Q: What is the starting design, and how does it sit on its target?
The target is an acyl carrier protein from Actinomycetes: MPESSDRAEVFEGLAHIISNILKIPLDRITEESRITDLALVESIKLLRIAGKMERQFGIELEDDVLFQKAPLGDIANEVVALRRAARDEQRSAA
The starting design is an 87-residue minibinder: NANLKLLSLLEFLKKAPNKNKFRVIALFIKELEDARKKGEKIDKKIVEEVIEIYDEAREKNRKEFDKDAIRKLQRQRRKLDELKKEA

The two are predicted to dock like this:
């Protein structure tokens, strides 16, 4: 099933974006992490993270996704769902 | 009552440090959009006050924005303008 492979790819990309922008070692970021627990994060950096996720995964995120205190695994699930919907539309159009 | 909830968020927004106002503004926009989808009438003065606070916070933090943040801010500003026109 492609879900688990997609999710692993999405979580890895998400962790990389967060690691780069917040300057946190990649190995400190897990699916149970919450961005607000990883660092004292200004909302401007959260905007940068969200914008990078949209660009990298070709999706549009709700404005408040990273401002909620959801675990990163839950955010990854949302990204996978949005990518899957976009991929299915592209496949149907093809 | 959507206006009471929005007034509560506005008071919280006024108290938030400038660096954290964008988080509260994102929550405000979501509540406005939800109220619009339900057909609830929104007090335009509340939206106008949020826009003033938003514009001030953008100016104070101008140097900290990168292209990804600017794109999201521009989208937020357009949403606020549209919601104001509909209020």
């Amino acid at each position: 099933m492609p879900e688990s492979s997609d999710r692993a790819e999405v979580f890895e990309g998400l962790a990389h974006i967060i690691s780069n922008i917040l300057k946190i070692p990649l190995d400190r970021i897990t699916e149970e992490s919450r961005i607000t627990d990883l660092a004292l994060v200004e909302s401007i950096k959260l905007l940068r993270i969200a914008g990078k996720m949209e660009r990298q995964f070709g999706i549009e995120l709700e404005d408040d996704v990273l401002f909620q205190k959801a675990p990163l695994g839950d955010i990854a699930n949302e990204v996978v769902a949005l990518r899957r919907a976009a991929r299915d539309e592209q496949r149907s159009a093809a | 009552n959507a206006n009471l909830k929005l007034l509560s968020l506005l008071e919280f927004l006024k108290k938030a440090p400038n660096k954290n106002k964008f988080r509260v503004i994102a929550l405000f926009i979501k509540e406005l959009e939800d109220a619009r989808k339900k057909g609830e009438k929104i007090d335009k003065k509340i939206v106008e006050e949020v826009i003033e606070i938003y514009d001030e916070a953008r100016e104070k933090n101008r140097k900290e924005f990168d292209k990804d943040a600017i794109r999201k801010l521009q989208r937020q500003r357009r949403k606020l303008d549209e919601l104001k026109k509909e209020a």

A: None of these binders has been made or tested, and all structures and binding effects are computed. The binder's fourth helix lies across the target's L47, R48 and G51, with charged side chains reaching the target's E54, R55, E60 and D63. Its second helix meets the target's F67, while two loops touch the target's E42, S43, I44 and R48. This design is the first incumbent, the running best against which each mutant is judged.

Q: Does the binder mutant with A26->G and F65->Y enhance binding?

A: No, it is predicted to reduce binding. A26, in the second helix, rests on the target's D63 and F67, and loop residue F65 on the target's I44. Glycine removes a methyl group and can loosen a helix, while tyrosine adds a polar hydroxyl. The mutant has no reliable pose, and either change could be responsible.

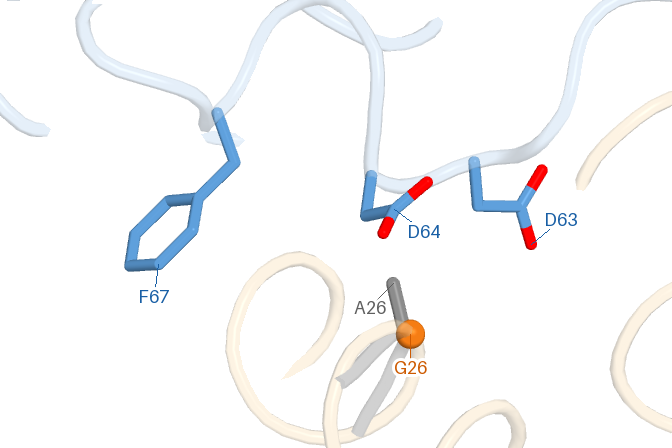
A26->G near the target's D63, D64 and F67, with the old side chain gray, the new one orange and target residues blue. Here and below, any dashes link polar atoms that lie close in one sampled model; the description keeps to bonds found in a majority of the models.

Q: With K19->H and D66->Y, is the binder stronger or weaker?

A: Much weaker, by prediction. Both loop residues form salt bridges, K19 with the target's E42 and D66 with the target's R48. Histidine is mostly uncharged and tyrosine is neutral, so both pairings probably go, though the new pose is too uncertain to tell.

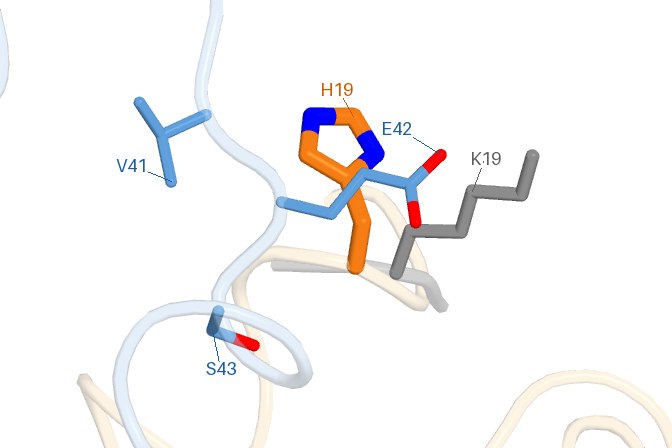
K19->H, laid onto the earlier design's pose, with the target's V41, E42 and S43.

Q: Do I29->V and D66->Y strengthen the binder's hold?

A: No, predicted binding gets far weaker, and no dependable pose emerges. I29, in the second helix, only grazes the target's D63. Two heavy losses now share D66->Y, which casts suspicion on removing the acid that faces the target's R48, although that mutation is not isolated.

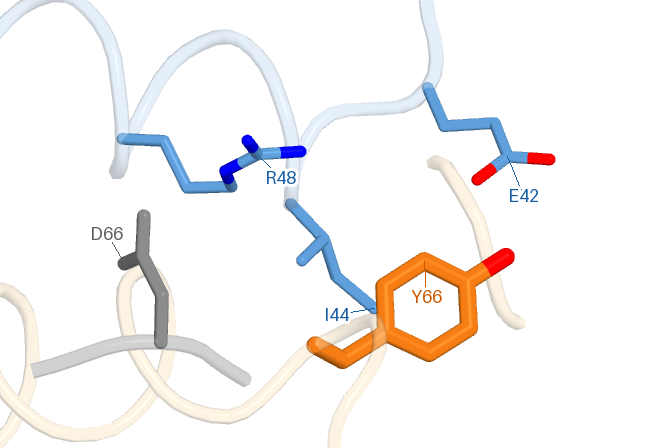
D66->Y, laid onto the earlier design's pose, with the target's E42, I44 and R48.

Q: Is D68->E likely to make the binder stickier?

A: No, it is predicted to be less sticky. D68, early in the fourth helix, lies against the target's G51 and pairs with the target's R55. Glutamate keeps the charge but is one carbon longer. Its placement is unresolved, but the loss suggests that reach matters here.

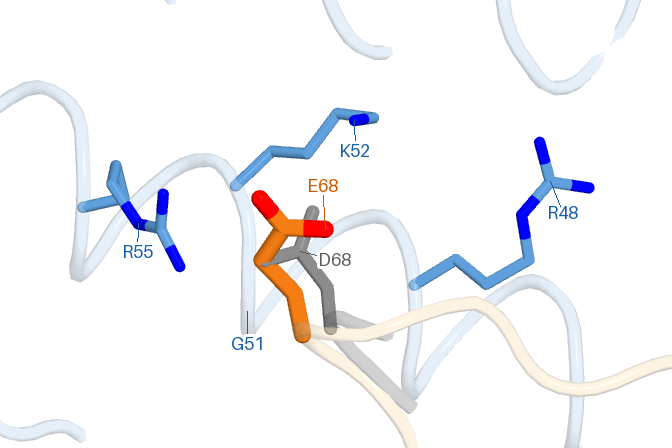
D68->E with the target's R48, G51, K52 and R55.

Q: Do E64->D and L73->I enhance binding?

A: No, predicted binding is essentially unaltered, so neither is kept. In the third helix, D64 still touches the target's I44 while escaping E64's closeness to the like-charged target E42. In the fourth, isoleucine covers the target's L47 as leucine does. The binder's K72 shifts its packing from the target's L47 to E54.

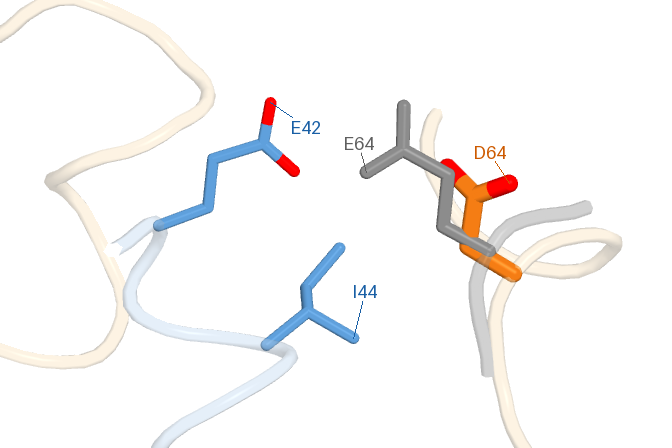
E64->D with the target's E42 and I44.

Q: Is the mutant with A26->G and R75->E stronger or weaker?

A: Weaker, according to the prediction, with no settled pose. R75, in the fourth helix, forms salt bridges with the target's E54 and E60, so glutamate there would plausibly be repelled. The glycine also removes the methyl resting on the target's F67 and may share the blame.

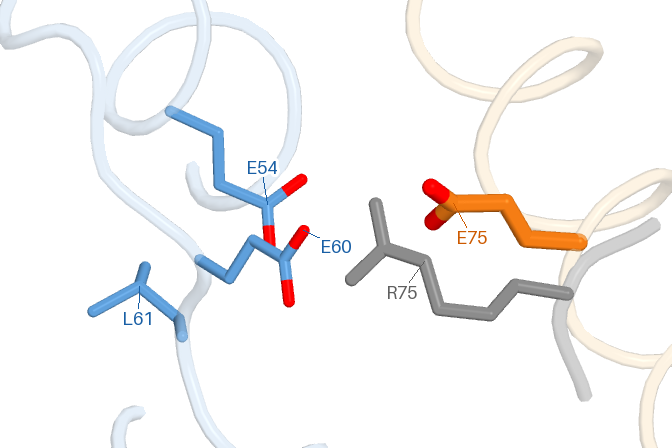
R75->E with the target's E54, E60 and L61.

Q: Do K30->M and D68->E strengthen the hold on the target?

A: No, modelled binding gets weaker and the pose is uncertain. K30, in the second helix, merely brushes the target's D64. D68->E loses ground by itself, and methionine at this peripheral site evidently does not rescue it.

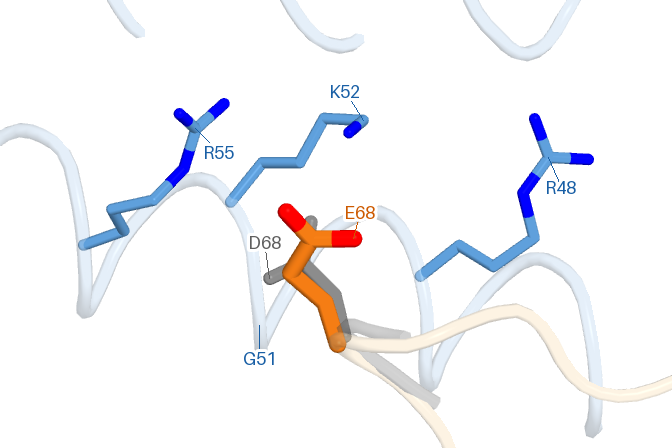
D68->E with the target's R48, G51, K52 and R55.

Q: Are D68->G and R71->V likely to make it stickier?

A: No, it is expected to be less sticky. R71, in the fourth helix, hydrogen-bonds to the backbone of the target's G51 and pairs with the target's E54, despite sitting near the target's positive R55. Valine can make neither bond, and glycine cannot replace D68's salt bridge. With no trustworthy pose, those losses are only a likely explanation.

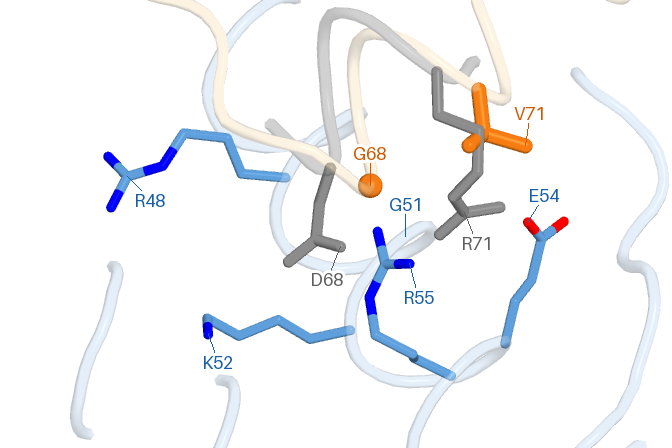
D68->G and R71->V with the target's R48, G51, K52, E54 and R55.

Q: Does K72->R enhance binding?

A: Yes, it is predicted to enhance binding and becomes the incumbent. K72, in the fourth helix, touches the target's L47 and A50 and pairs with its E54 and D63. Arginine lies along the target's A50, G51 and E54, keeps the E54 salt bridge, and hydrogen-bonds to the backbone of target L61, E62 and D63. Its broad guanidinium group can donate several hydrogen bonds at once, which probably suits that loop. Salt bridges also appear from the binder's K30 to the target's E62, and from the binder's D66 and D68 to the target's K52.

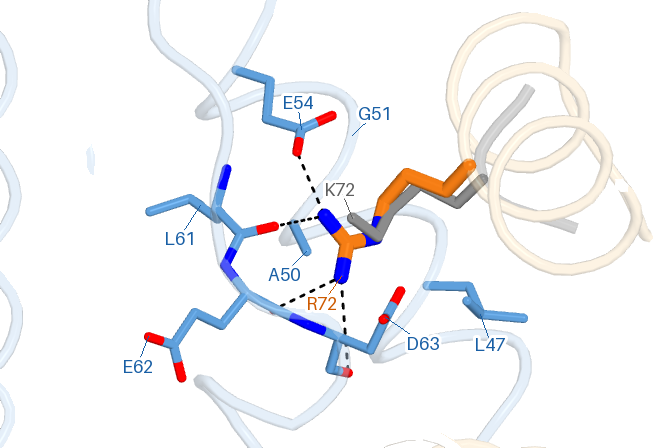
K72->R with the target's L47, A50, G51, E54 and L61 to D63.

Q: With R72->Y and L73->E, is it stronger or weaker than the incumbent?

A: Far weaker, as modelled. Tyrosine still bonds to the backbone of the target's E62 and D63, but loses the L61 bond and the E54 salt bridge. Glutamate hardly reaches the target's L47, which leucine covers. Both lost charge pairing and lost hydrophobic contact may contribute.

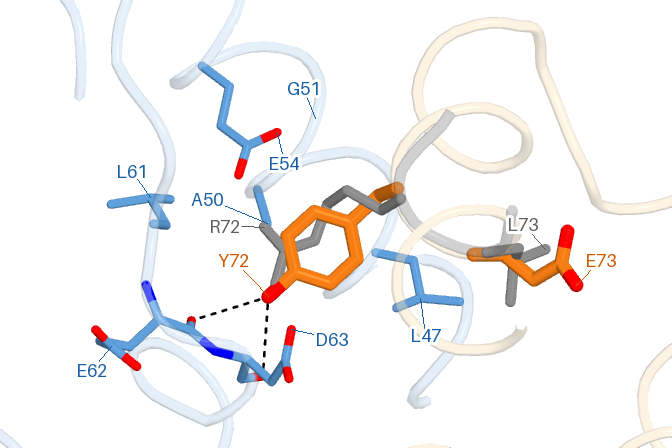
R72->Y and L73->E with the target's L47, A50, G51, E54 and L61 to D63.

Q: Does E64->K strengthen the binder's hold?

A: No, computed binding gets much weaker, with no credible pose. E64 touches the target's I44 and sits near the target's E42, so a positive charge might seem attractive. The contacts do not explain this result.

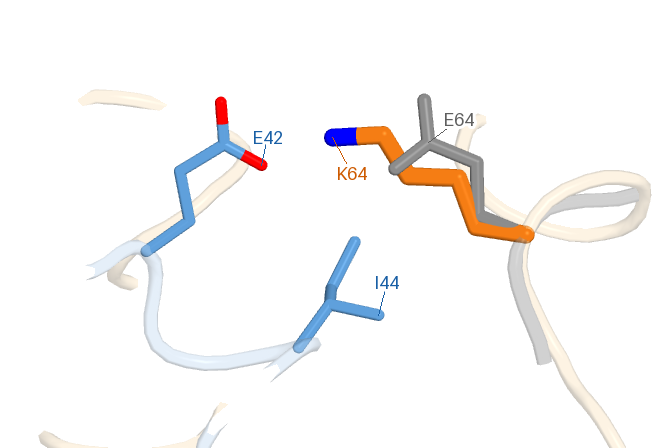
E64->K, laid onto the earlier design's pose, with the target's E42 and I44.

Q: Are K19->S and Q76->M likely to make the binder stickier?

A: Yes, it is predicted to be stickier, and both join R72 in the incumbent. Serine gives up the salt bridge to the target's E42 but still touches it and keeps the backbone hydrogen bonds to the target's S43. In the fourth helix, Q76 rests on the target's D63, while methionine only skims the target's D63 and L47. The binder's K79 gains packing on D63, but the salt bridges to the target's K52 drop out. These contacts offer no clear reason for the gain.

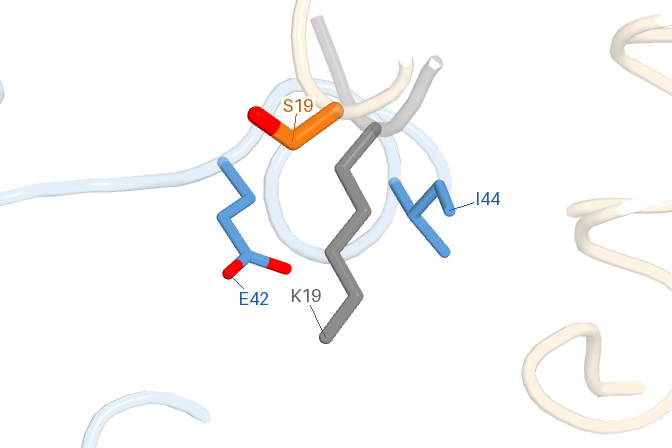
K19->S with the target's E42 and I44.

Q: Do A69->F and K79->R enhance binding?

A: No, they are predicted to reduce it sharply, leaving no reliable pose. A69, in the fourth helix, sits against the target's L47 and R48, where a phenyl ring may be too large. K79->R keeps the charge facing the target's D63 and looks milder, but the two effects cannot be separated.

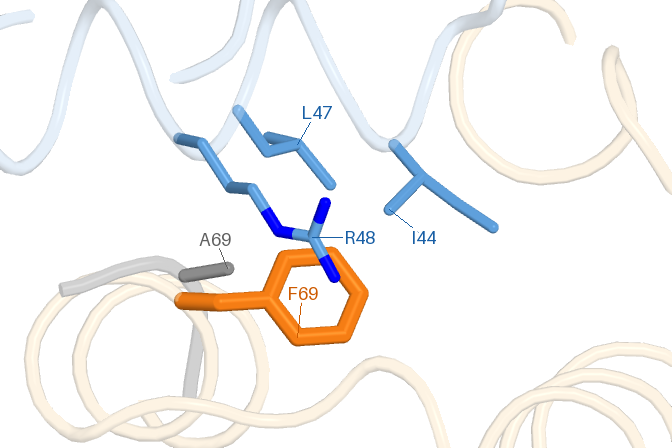
A69->F with the target's I44, L47 and R48.

Q: Is the mutant with E64->Q and D66->M stronger or weaker?

A: Much weaker in the prediction, and its placement is unclear. Two acids become neutral, and methionine cannot form D66's salt bridge with the target's R48. That fits the earlier losses involving D66, though position 64 is sensitive too.

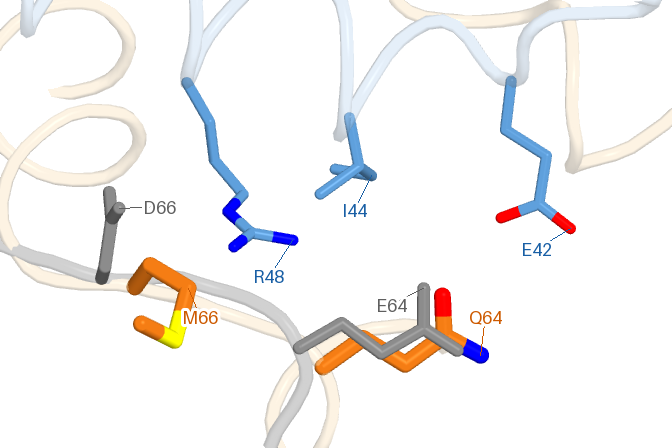
E64->Q and D66->M with the target's E42, I44 and R48.

Q: Do R58->Y and A69->V strengthen the hold?

A: Yes, they strengthen predicted binding, and both are carried forward. Position 58, in the third helix, has no lasting target contact with either side chain. Valine keeps alanine's contacts with the target's L47 and R48 and adds its I44, plausibly filling a small hydrophobic gap, though tyrosine could help indirectly. New hydrogen bonds involving backbone link the binder's R23 and E64 to the target's S43 and R48 respectively, and the binder's D66 pairs with the target's K52 again.

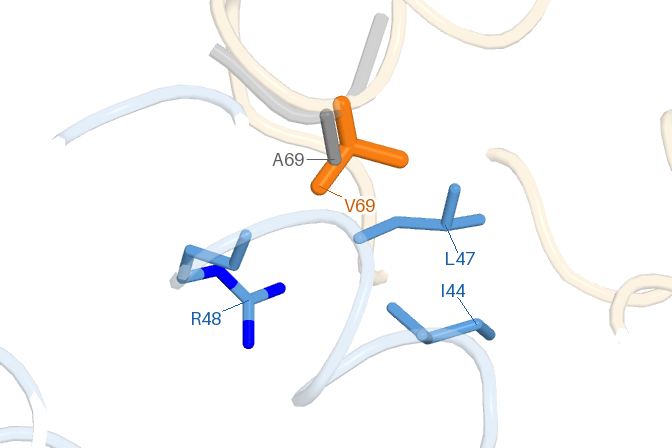
A69->V with the target's I44, L47 and R48.

Q: Is L73->H likely to make it stickier?

A: No, the prediction is less sticky. Histidine still touches the target's L47, but its polar ring is probably a poorer partner than leucine. Hydrogen bonds from the binder's R23 to the target's S43 and from the binder's R72 to the target's L61 also disappear.

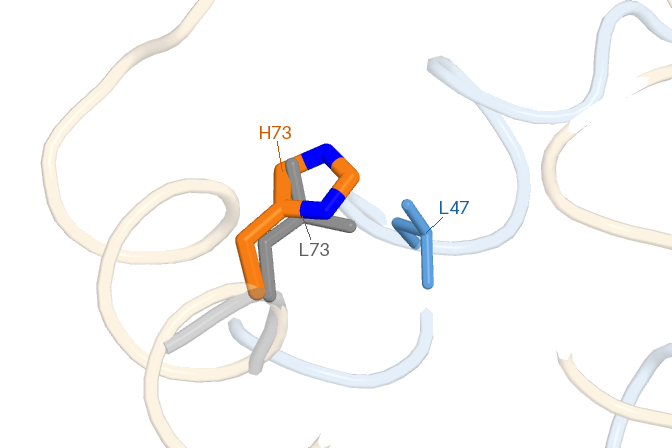
L73->H with the target's L47.

Q: Do N20->K and K67->S enhance binding?

A: No, modelled binding is about the same, and the incumbent stays. Loop position 20 only grazes the target's S43 either way. At the start of the fourth helix, serine removes K67's like-charge encounter with the target's R55 but also its packing there, so the effects may cancel.

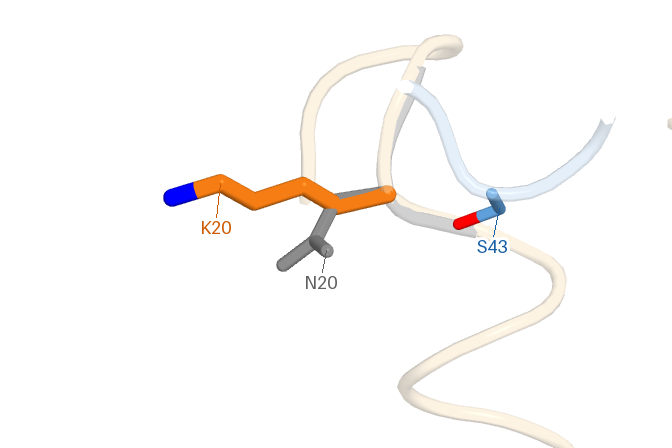
N20->K with the target's S43.

Q: With F22->E and N61->V, is the binder stronger or weaker?

A: Far weaker, by prediction. F22, in the second helix, rests on the target's L47. Glutamate touches the target's I44 and L47 and hydrogen-bonds to its S43, but placing a charge against that hydrophobic patch is probably costly. In the third helix, valine loses N61's contact with I44. The hydrogen bonds from the binder's R23 and E64 to the target's S43 and R48 go too.

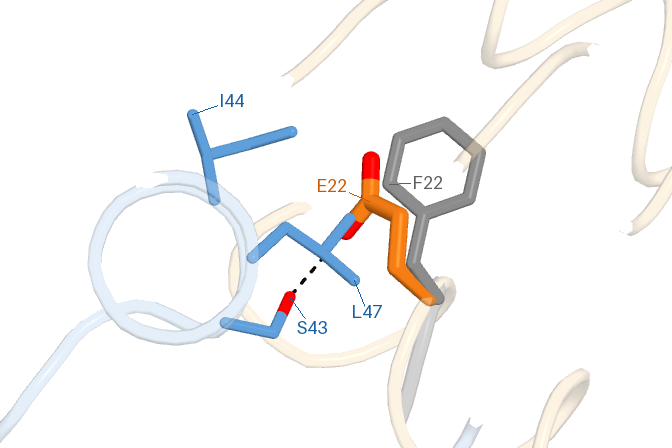
F22->E with the target's S43, I44 and L47.

Q: Do K21->N and D66->W strengthen the binder's hold?

A: No, predicted binding gets much weaker. In the second helix, asparagine gives up only K21's glancing contact with the target's S43. Tryptophan still lies against the target's R48 but loses D66's salt bridges to R48 and K52. The binder's D68 also loses the target's K52, and its E64 the bond to R48. The missing acid is the likelier cause.

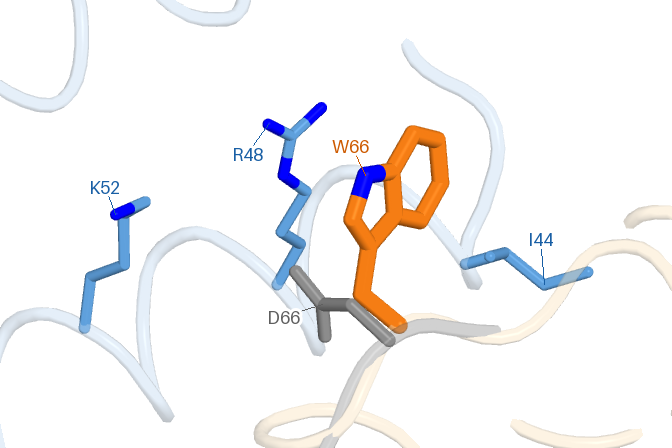
D66->W with the target's I44, R48 and K52.

Q: Which design is best overall?

A: The incumbent carrying K19->S, R58->Y, A69->V, K72->R and Q76->M. It has a confidently modelled interface and is predicted to bind far better than the start.
Its sequence is: NANLKLLSLLEFLKKAPNSNKFRVIALFIKELEDARKKGEKIDKKIVEEVIEIYDEAYEKNRKEFDKDVIRRLQRMRRKLDELKKEA

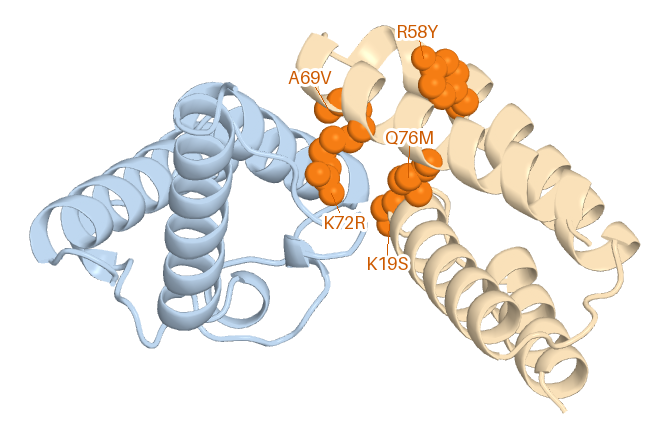
The final complex, with the target pale blue, the binder pale orange and side chains that differ from the start as orange spheres.

Q: What does this target want from a binder?

A: The predictions favor a hydrophobic center flanked by matched charges. The target's I44 and L47 suit nonpolar partners: the binder's F22, F65, a modest side chain such as valine at 69, and leucine or perhaps isoleucine at 73. The target's basic R48, K52 and R55 suit aspartates at binder positions 66 and 68. Its acidic E54, E60 and D63 suit the binder's R71, R72, R75 and K79, with arginine preferred over lysine at 72, where it also bonds to the target's loop backbone. Binder position 19 holds the target's S43 through backbone and needs no positive charge.

The clearest things to avoid are lysine at binder position 64, glutamate at 68 and histidine at 73, each predicted to weaken binding alone. Every mutant replacing D66 fares much worse, though always with a second mutation. Paired mutations also argue, less firmly, against glycine at 26, a large ring at 69, and acids at 22, 73 or 75.